Biochemist: What is the target, and where does the binder sit?

Structural biologist: It is an oxidoreductase from Mycobacteriaceae, possibly a single domain. The site takes in its N-terminal stretch, an exposed strand and neighboring helices. All structures and binding outcomes here are computed, not measured.

Biochemist: The target sequence is: MTPVQVDLRTEAGVSALYQKATADGRRLDAVAINAGIGRAGRFVDGDLHEDLAIVDLNVRSTVHLARLVLGDMVDRGSGRVLFTSSTVAAMPGSHQSIYNASKSFVQSFAEALHDEIRDTGVTVTALMPGPVDTAFFTRAKMRNTPVGGPLPKDDPADVARQGYEAMMRGDRKVVASSLMSKALGAVNTVLPDGVKARMNRLIARPMGR

The starting design, a 66-residue minibinder, is: SKKNVAFIFPPSEDGAPFPGLDKELYEELMNVKGKPAAIVVEVDEDDTFEEVTEKVRKIVEDYLKQ

Folding the sequences together gives this model.
């Protein structure tokens, strides 16, 4: 029962997290890799440091943690890992380019790992939340966009339940969003990438420009 | 038997909230100096999601009292 305080944007921070989480010979049976950040806006107008921090947290820390956690779990023949992807993982992210790309990375990575280790007794689950009612959109500076403002968002507790239960079952993936959002996500899987990028622009652009 | 479950924090920048973090507790956690990057909880094999939620909430509440 241990809170762990580190900076996951750094290699040293990720190593320290794993060392503390496994201290005193503790073995991890399940790990939910759920840290992430985003921002909205045109790529060329953004702050490079902020964009690189998205890569360091959403991508680099995820790869590093996964290697440490899955290495041990595969050696033991038992374990469950969840990666938090997003329903936007399939959408080219006009006005959210780094964020959507980072979630595409996580989604593809989780699906590949699931197949790669399918016979080891270890499972990998991709959690795909839609928009969730949290401080994320404020921190991403998206409150003046349709997705960050008036459009419906999912209940955080319900998303957490779906993610946890799917991980503990060992499911390949779970789309943890409203039934309406799930239906729209299913239709979106058959659309061309250019159409998806235009759709993302419309929901991520500031309203009333 | 018992299982160790690790939840990577801080939650909710873009991910699902973890079990045990209602809005009030989440806001309090985000305002503390030195918020955690992970919580490791020991669960029983038979624990429901609600029971796991209470265990996580207890850990967060105890952390906030420090």
């Amino acid at each position: 029962m241990t809170p762990v305080q580190v900076d996951l944007r750094t290699e040293a921070g990720v190593s320290a997290l794993y060392q503390k989480a496994t201290a005193d010979g503790r073995r991890l049976d399940a790990v939910a890799i759920n840290a992430g950040i985003g921002r909205a806006g045109r790529f060329v107008d953004g702050d490079l440091h902020e964009d690189l921090a998205i890569v360091d947290l959403n991508v680099r820390s995820t790869v590093h943690l996964a290697r440490l956690v899955l290495g041990d779990m595969v050696d033991r023949g038992s374990g469950r890992v969840l990666f938090t992807s997003s329903t936007v993982a399939a959408m080219p992210g006009s006005h959210q380019s780094i964020y959507n790309a980072s979630k595409s990375f996580v989604q593809s990575f989780a699906e590949a790992l699931h197949d790669e280790i399918r016979d080891t007794g270890v499972t990998v689950t991709a959690l795909m939340p839609g928009p969730v009612d949290t401080a994320f959109f404020t921190r991403a500076k998206m409150r003046n966009t349709p997705v960050g403002g008036p459009l419906p968002k999912d209940d955080p507790a319900d998303v957490a339940r779906q993610g946890y239960e799917a991980m503990m079952r060992g499911d390949r993936k779970v789309v943890a969003s409203s039934l309406m959002s799930k239906a729209l996500g299913a239709v979106n899987t058959v659309l061309p990438d250019g159409v998806k990028a235009r759709m993302n622009r419309l929901i991520a652009r500031p309203m009333g420009r | 038997s018992k299982k160790n479950v690790a939840f990577i924090f801080p939650p909710s920048e873009d991910g699902a909230p973890f079990p045990g973090l209602d809005k009030e507790l989440y806001e309090e956690l985000m305002n503390v100096k030195g918020k955690p990057a992970a919580i490791v909880v020991e669960v029983d094999e038979d624990d429901t999601f609600e029971e796991v939620t209470e265990k996580v909430r207890k850990i967060v509440e105890d952390y906030l009292k420090q």

We call the best design so far the template. Is the binder worse after F to L at position 7, V to L at position 52 and I to M at position 59?

Structural biologist: Yes, it is predicted to bind worse, so the template stays. In the binder's first strand, F7 rests against target A32 and Y164, while the smaller L7 only grazes A32. Helix residues 52 and 59 keep their partners, target Y164 and M1. This round cannot separate the three replacements.

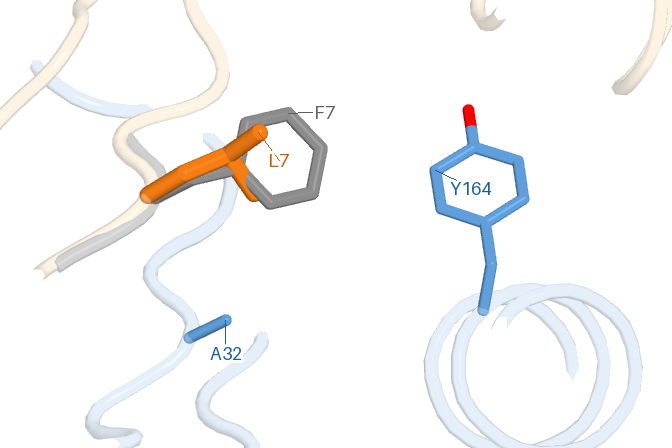
F to L at position 7 near target A32 and Y164, with the old side chain gray, the new one orange and target residues blue. The close-ups each come from a single predicted structure, whose polar contacts are dashed; the text goes by what most predictions agree on, which may be fewer bonds.

Biochemist: Do P to V at position 36 and I to K at position 39 help or hurt?

Structural biologist: They hurt badly in the prediction. Binder loop residue 36 still meets target P3, and strand residue 39 makes little contact either way, so the contacts don't explain it. Losing proline's rigidity and a strand-favoring isoleucine might unsettle the binder's second strand.

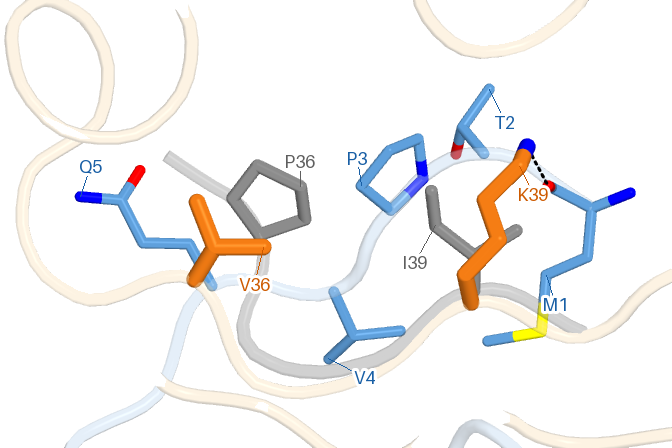
P to V at position 36 and I to K at position 39, beside target M1 through Q5.

Biochemist: Do N to G at position 4, I to V at position 8 and F to M at position 49 undermine the template?

Structural biologist: Yes, predicted binding falls sharply. Binder N4 and I8 pair with the target's strand through backbone hydrogen bonds, and I8 nestles among target L17, V31, A32, I33 and L65. G4 and V8 lose nearly all of this, and binder M49 loses target A160. Flexible glycine and shorter valine may both loosen the pairing.

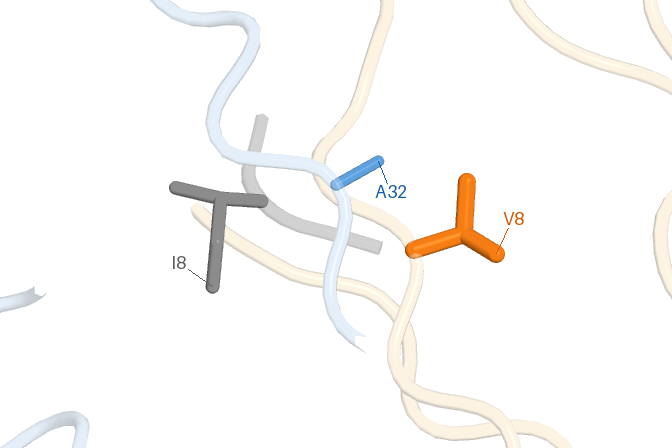
I to V at position 8 near target A32, with the old binder laid onto the new pose.

Biochemist: Is the variant with F to L at position 7 and G to A at position 34 worse?

Structural biologist: No, it is computed to be equivalent, and the template is unchanged. Binder L7 again gives up target Y164, while loop residue 34 still just brushes target Q5. The ring at 7 seems dispensable, which shifts suspicion in round one toward positions 52 and 59.

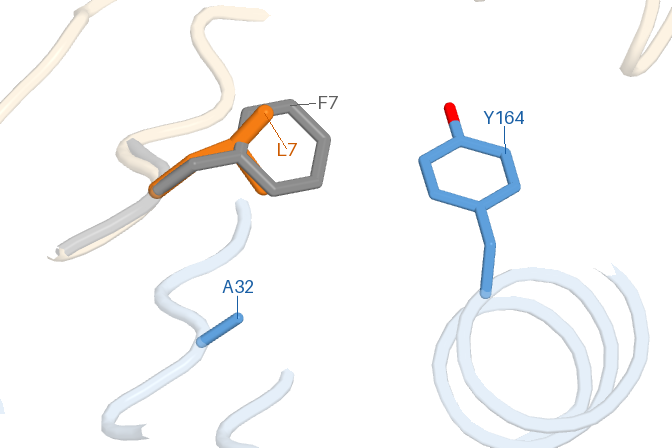
F to L at position 7, with target A32 and Y164.

Biochemist: How would you classify K to D at position 23 with V to I at position 40?

Structural biologist: Neutral for predicted affinity, so neither is kept. Binder helix residue 23 hardly reaches the target with either charge. In the second strand, I40 retains valine's backbone bond to target T2 and its packing on A21 and R26. It adds target L28, but binder A6 loses that contact.

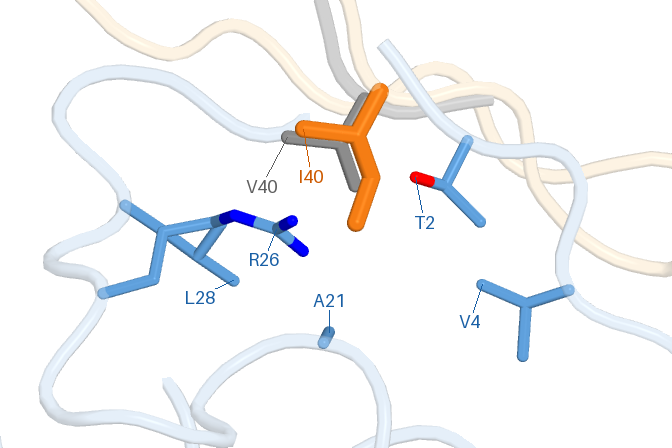
V to I at position 40, among target T2, A21, R26 and L28.

Biochemist: Is the binder worse after A to F at position 16 and V to Q at position 40?

Structural biologist: No, modelled binding is about the same, and we keep the template. Binder helix residue 16 trades a backbone bond to target N34 for glancing contacts. Q40 gives up target T2 and R26 but meets M1 and hydrogen-bonds to the A21 backbone. Position 40 apparently tolerates a polar side chain.

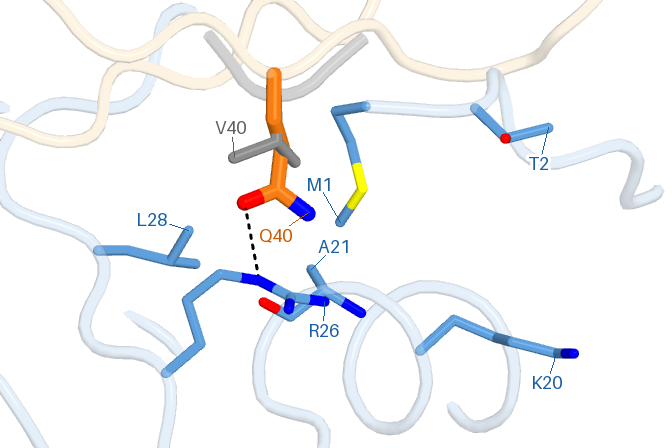
V to Q at position 40, near target M1, T2, A21 and R26.

Biochemist: Do F to L at position 9, P to E at position 17 and K to N at position 35 help or hurt?

Structural biologist: They help predicted binding, and this becomes the template. The new side chains touch little, and E17 loosens proline's contact with target P156. Elsewhere, binder I8 exchanges target V31 for A35, binder K33 gains a backbone bond to target Q5, and binder I39 settles against target P3. The benefit may be indirect, and no single replacement can claim it.

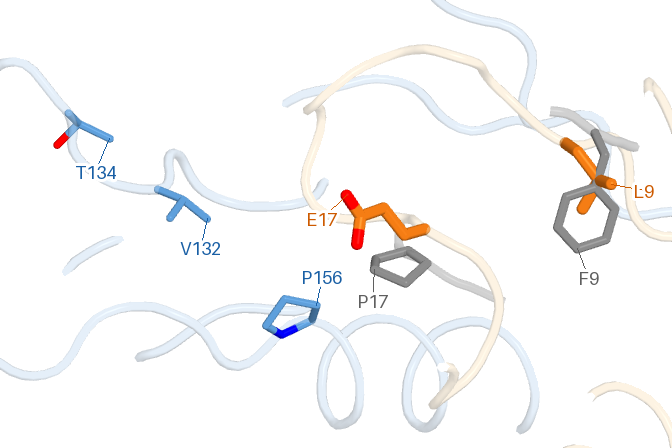
P to E at position 17 and F to L at position 9, with target V132, T134 and P156.

Biochemist: Do F to E at position 49 and V to L at position 52 undermine the new template?

Structural biologist: Yes, severely, by the prediction. On the binder's third helix, F49 lies across target A160, R161 and Y164. E49 keeps only R161 and sits near target E165, so lost hydrophobic contact and charge repulsion are plausible causes. Binder L52 still meets target Y164, but it also features in round one's decline and may contribute.

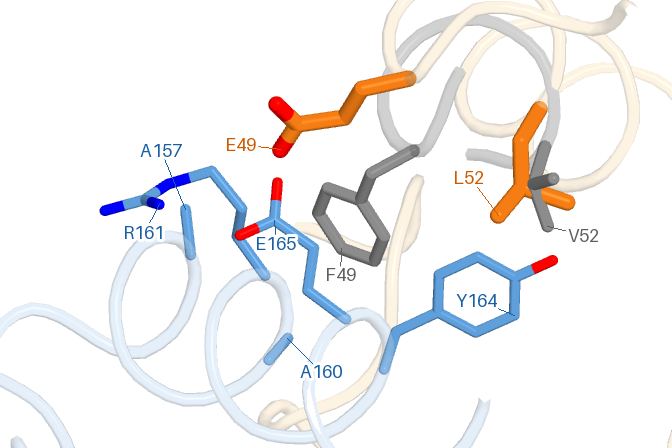
F to E at position 49 and V to L at position 52, facing target A160, R161, Y164 and E165.

Biochemist: Is the variant with D to N at position 14 and P to L at position 19 worse?

Structural biologist: No, it is predicted to be better, and both carry forward. In the binder's first helix, D14 hydrogen-bonds to target Y99 in the template, whereas N14 merely skims target T134 and A135. Residue 19 has no lasting contact either way. Binder I8 regains target V31 and adds backbone pairing with N34, so the strand may be seated better.

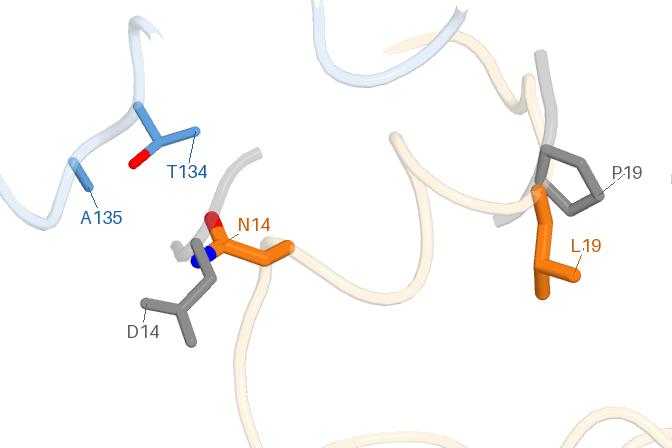
D to N at position 14 and P to L at position 19, with target T134 and A135 and the old binder laid onto the new pose.

Biochemist: How would you classify N to H at position 4, I to M at position 8 and E to D at position 13?

Structural biologist: Strongly detrimental to predicted affinity. Binder H4 keeps the strand pairing but drops the bond to target R27. Binder M8 loses packing on target V31, A32 and I33, plus pairing with N34. Binder D13 loses glutamate's salt bridge to target R139. Flexible methionine may fit the pocket less well than branched isoleucine.

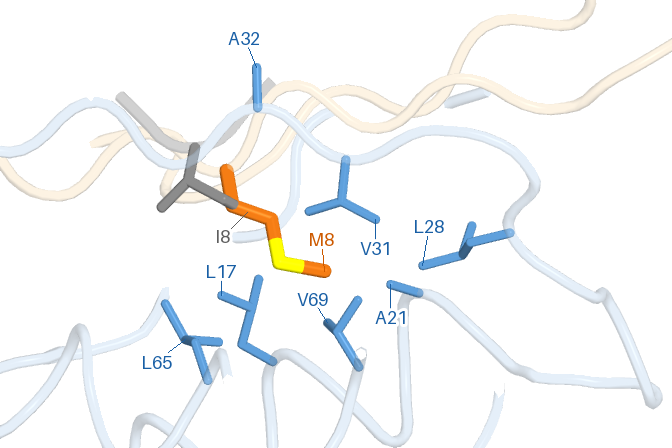
I to M at position 8, amid target L17, V31, A32 and L65.

Biochemist: Is the binder worse after M to V at position 30?

Structural biologist: No, it is expected to bind better and becomes the template. Neither side chain, in the binder's second helix, touches the target consistently. Binder I8 gains a backbone bond to target N34 while some other contacts fade. The effect is presumably indirect, perhaps through the binder's own packing.

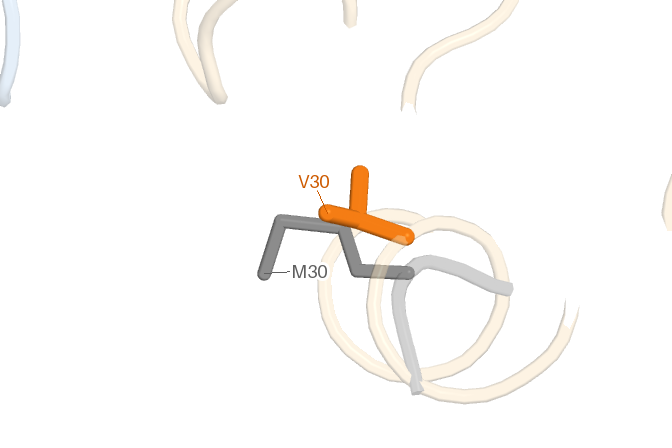
M to V at position 30, with no target residue close enough to draw.

Biochemist: Do N to Q at position 4 and E to D at position 13 help or hurt?

Structural biologist: Neither, the prediction says, so the template stands. Like histidine, binder Q4 preserves pairing with target D29 and A30 without the R27 bond. Binder E13 has no stable partner in this template, and D13 touches target A135. That makes M8 the likelier cause in round ten, though unproven.

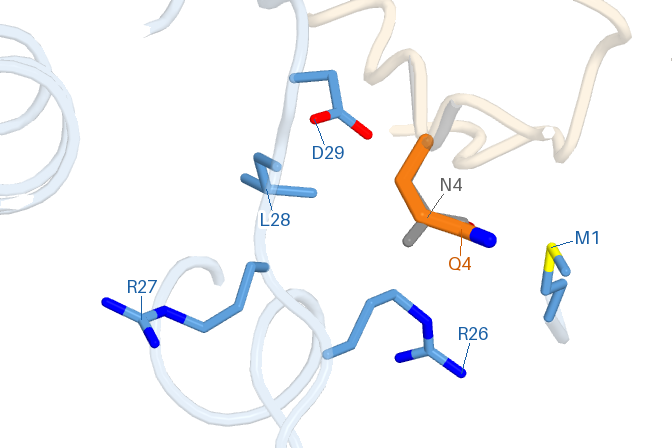
N to Q at position 4, beside target R26, R27, L28 and D29.

Biochemist: Do P to V at position 10 and P to H at position 36 undermine the template?

Structural biologist: Yes, computed binding is far worse. Both loop residues gain contacts: V10 adds target A35 and L57, and H36 bonds to target V6 and L8. But the binder shifts, and its I8 loses its bonds to target N34. The prolines may hold the strands in place.

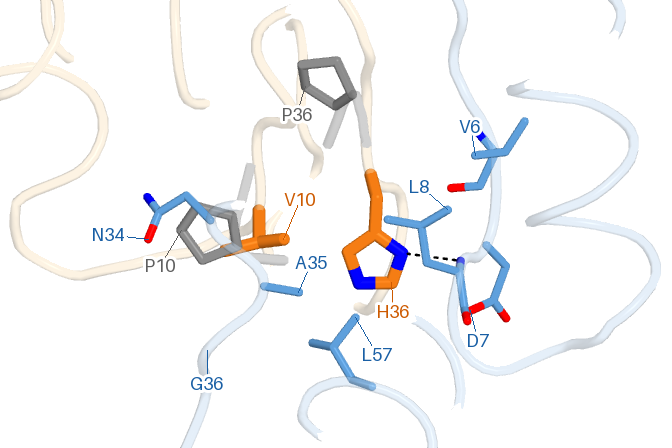
P to H at position 36 and P to V at position 10, near target V6, L8, N34 and L57, with the old binder laid onto the new pose.

Biochemist: Is the variant with F to Y at position 18 and I to V at position 59 worse?

Structural biologist: No, it is modelled as equivalent, and neither is adopted. Binder helix residue 18 still rests on target N34 and T84, and 59 on target P3. The added hydroxyl and trimmed methyl change no partners.

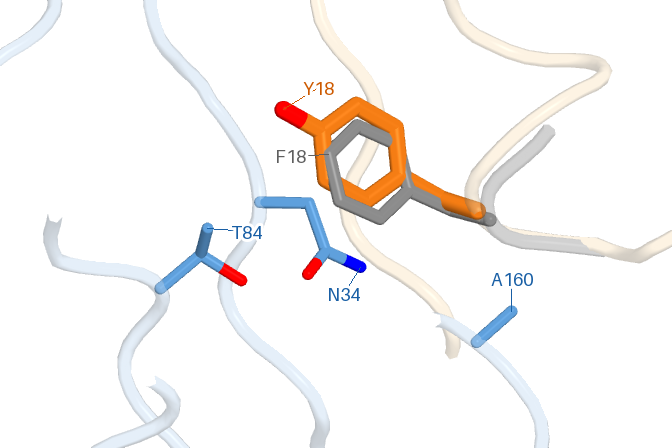
F to Y at position 18, near target N34, T84 and A160.

Biochemist: How would you classify L to N at position 9, A to M at position 38 and I to L at position 39?

Structural biologist: Detrimental, as predicted. In the binder's strands, N9 gains a hydrogen bond to target N34, M38 adds target A21, and L39 keeps target P3. Yet binder I8 loses packing on target A32 and a bond to N34. Extra bulk at 38 may crowd I8, since both touch target L17.

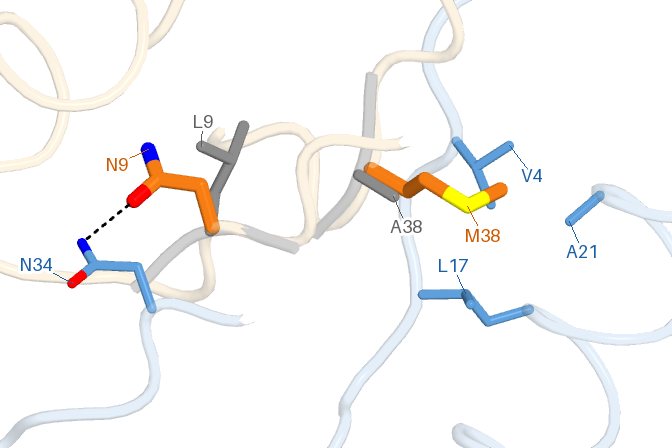
A to M at position 38 and L to N at position 9, with target V4, L17, A21 and N34.

Biochemist: Which design is best overall?

Structural biologist: The round eleven template, carrying binder L9, N14, E17, L19, V30 and N35. It is predicted to bind far better than the start, with a confidently modelled interface. Its sequence is: SKKNVAFILPPSENGAEFLGLDKELYEELVNVKGNPAAIVVEVDEDDTFEEVTEKVRKIVEDYLKQ

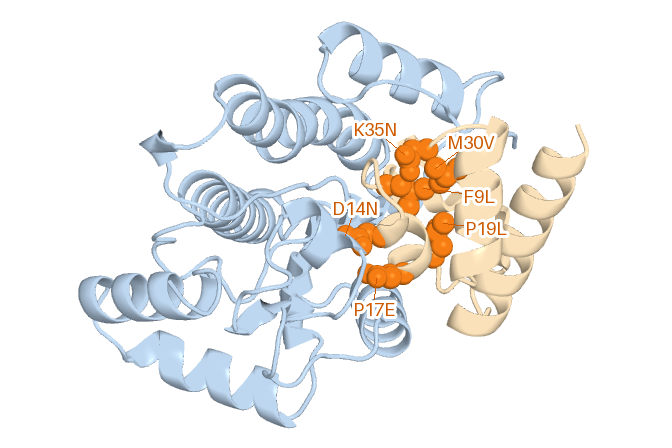
The final complex, target pale blue and binder pale orange, with side chains that differ from the start as orange spheres.

Biochemist: So what does this target want from a binder?

Structural biologist: The predictions favor backbone pairing by two binder strands: N4, A6 and I8 along target D29 to N34, and A37 and A38 against target V4. They favor isoleucine in the hydrophobic pocket at binder position 8, phenylalanine at 49 against target A160, R161 and Y164, and E50 beside target R161. Gains accompany replacements that scarcely touch the target, including valine at 30, while positions 7, 18 and 40 tolerate some variation.

Mostly on evidence from combined replacements, they favor keeping prolines at 10 and 36, alanine at 38, isoleucine at 39 and valine at 52, and avoiding glycine at 4, valine or methionine at 8, and negative charge at 49.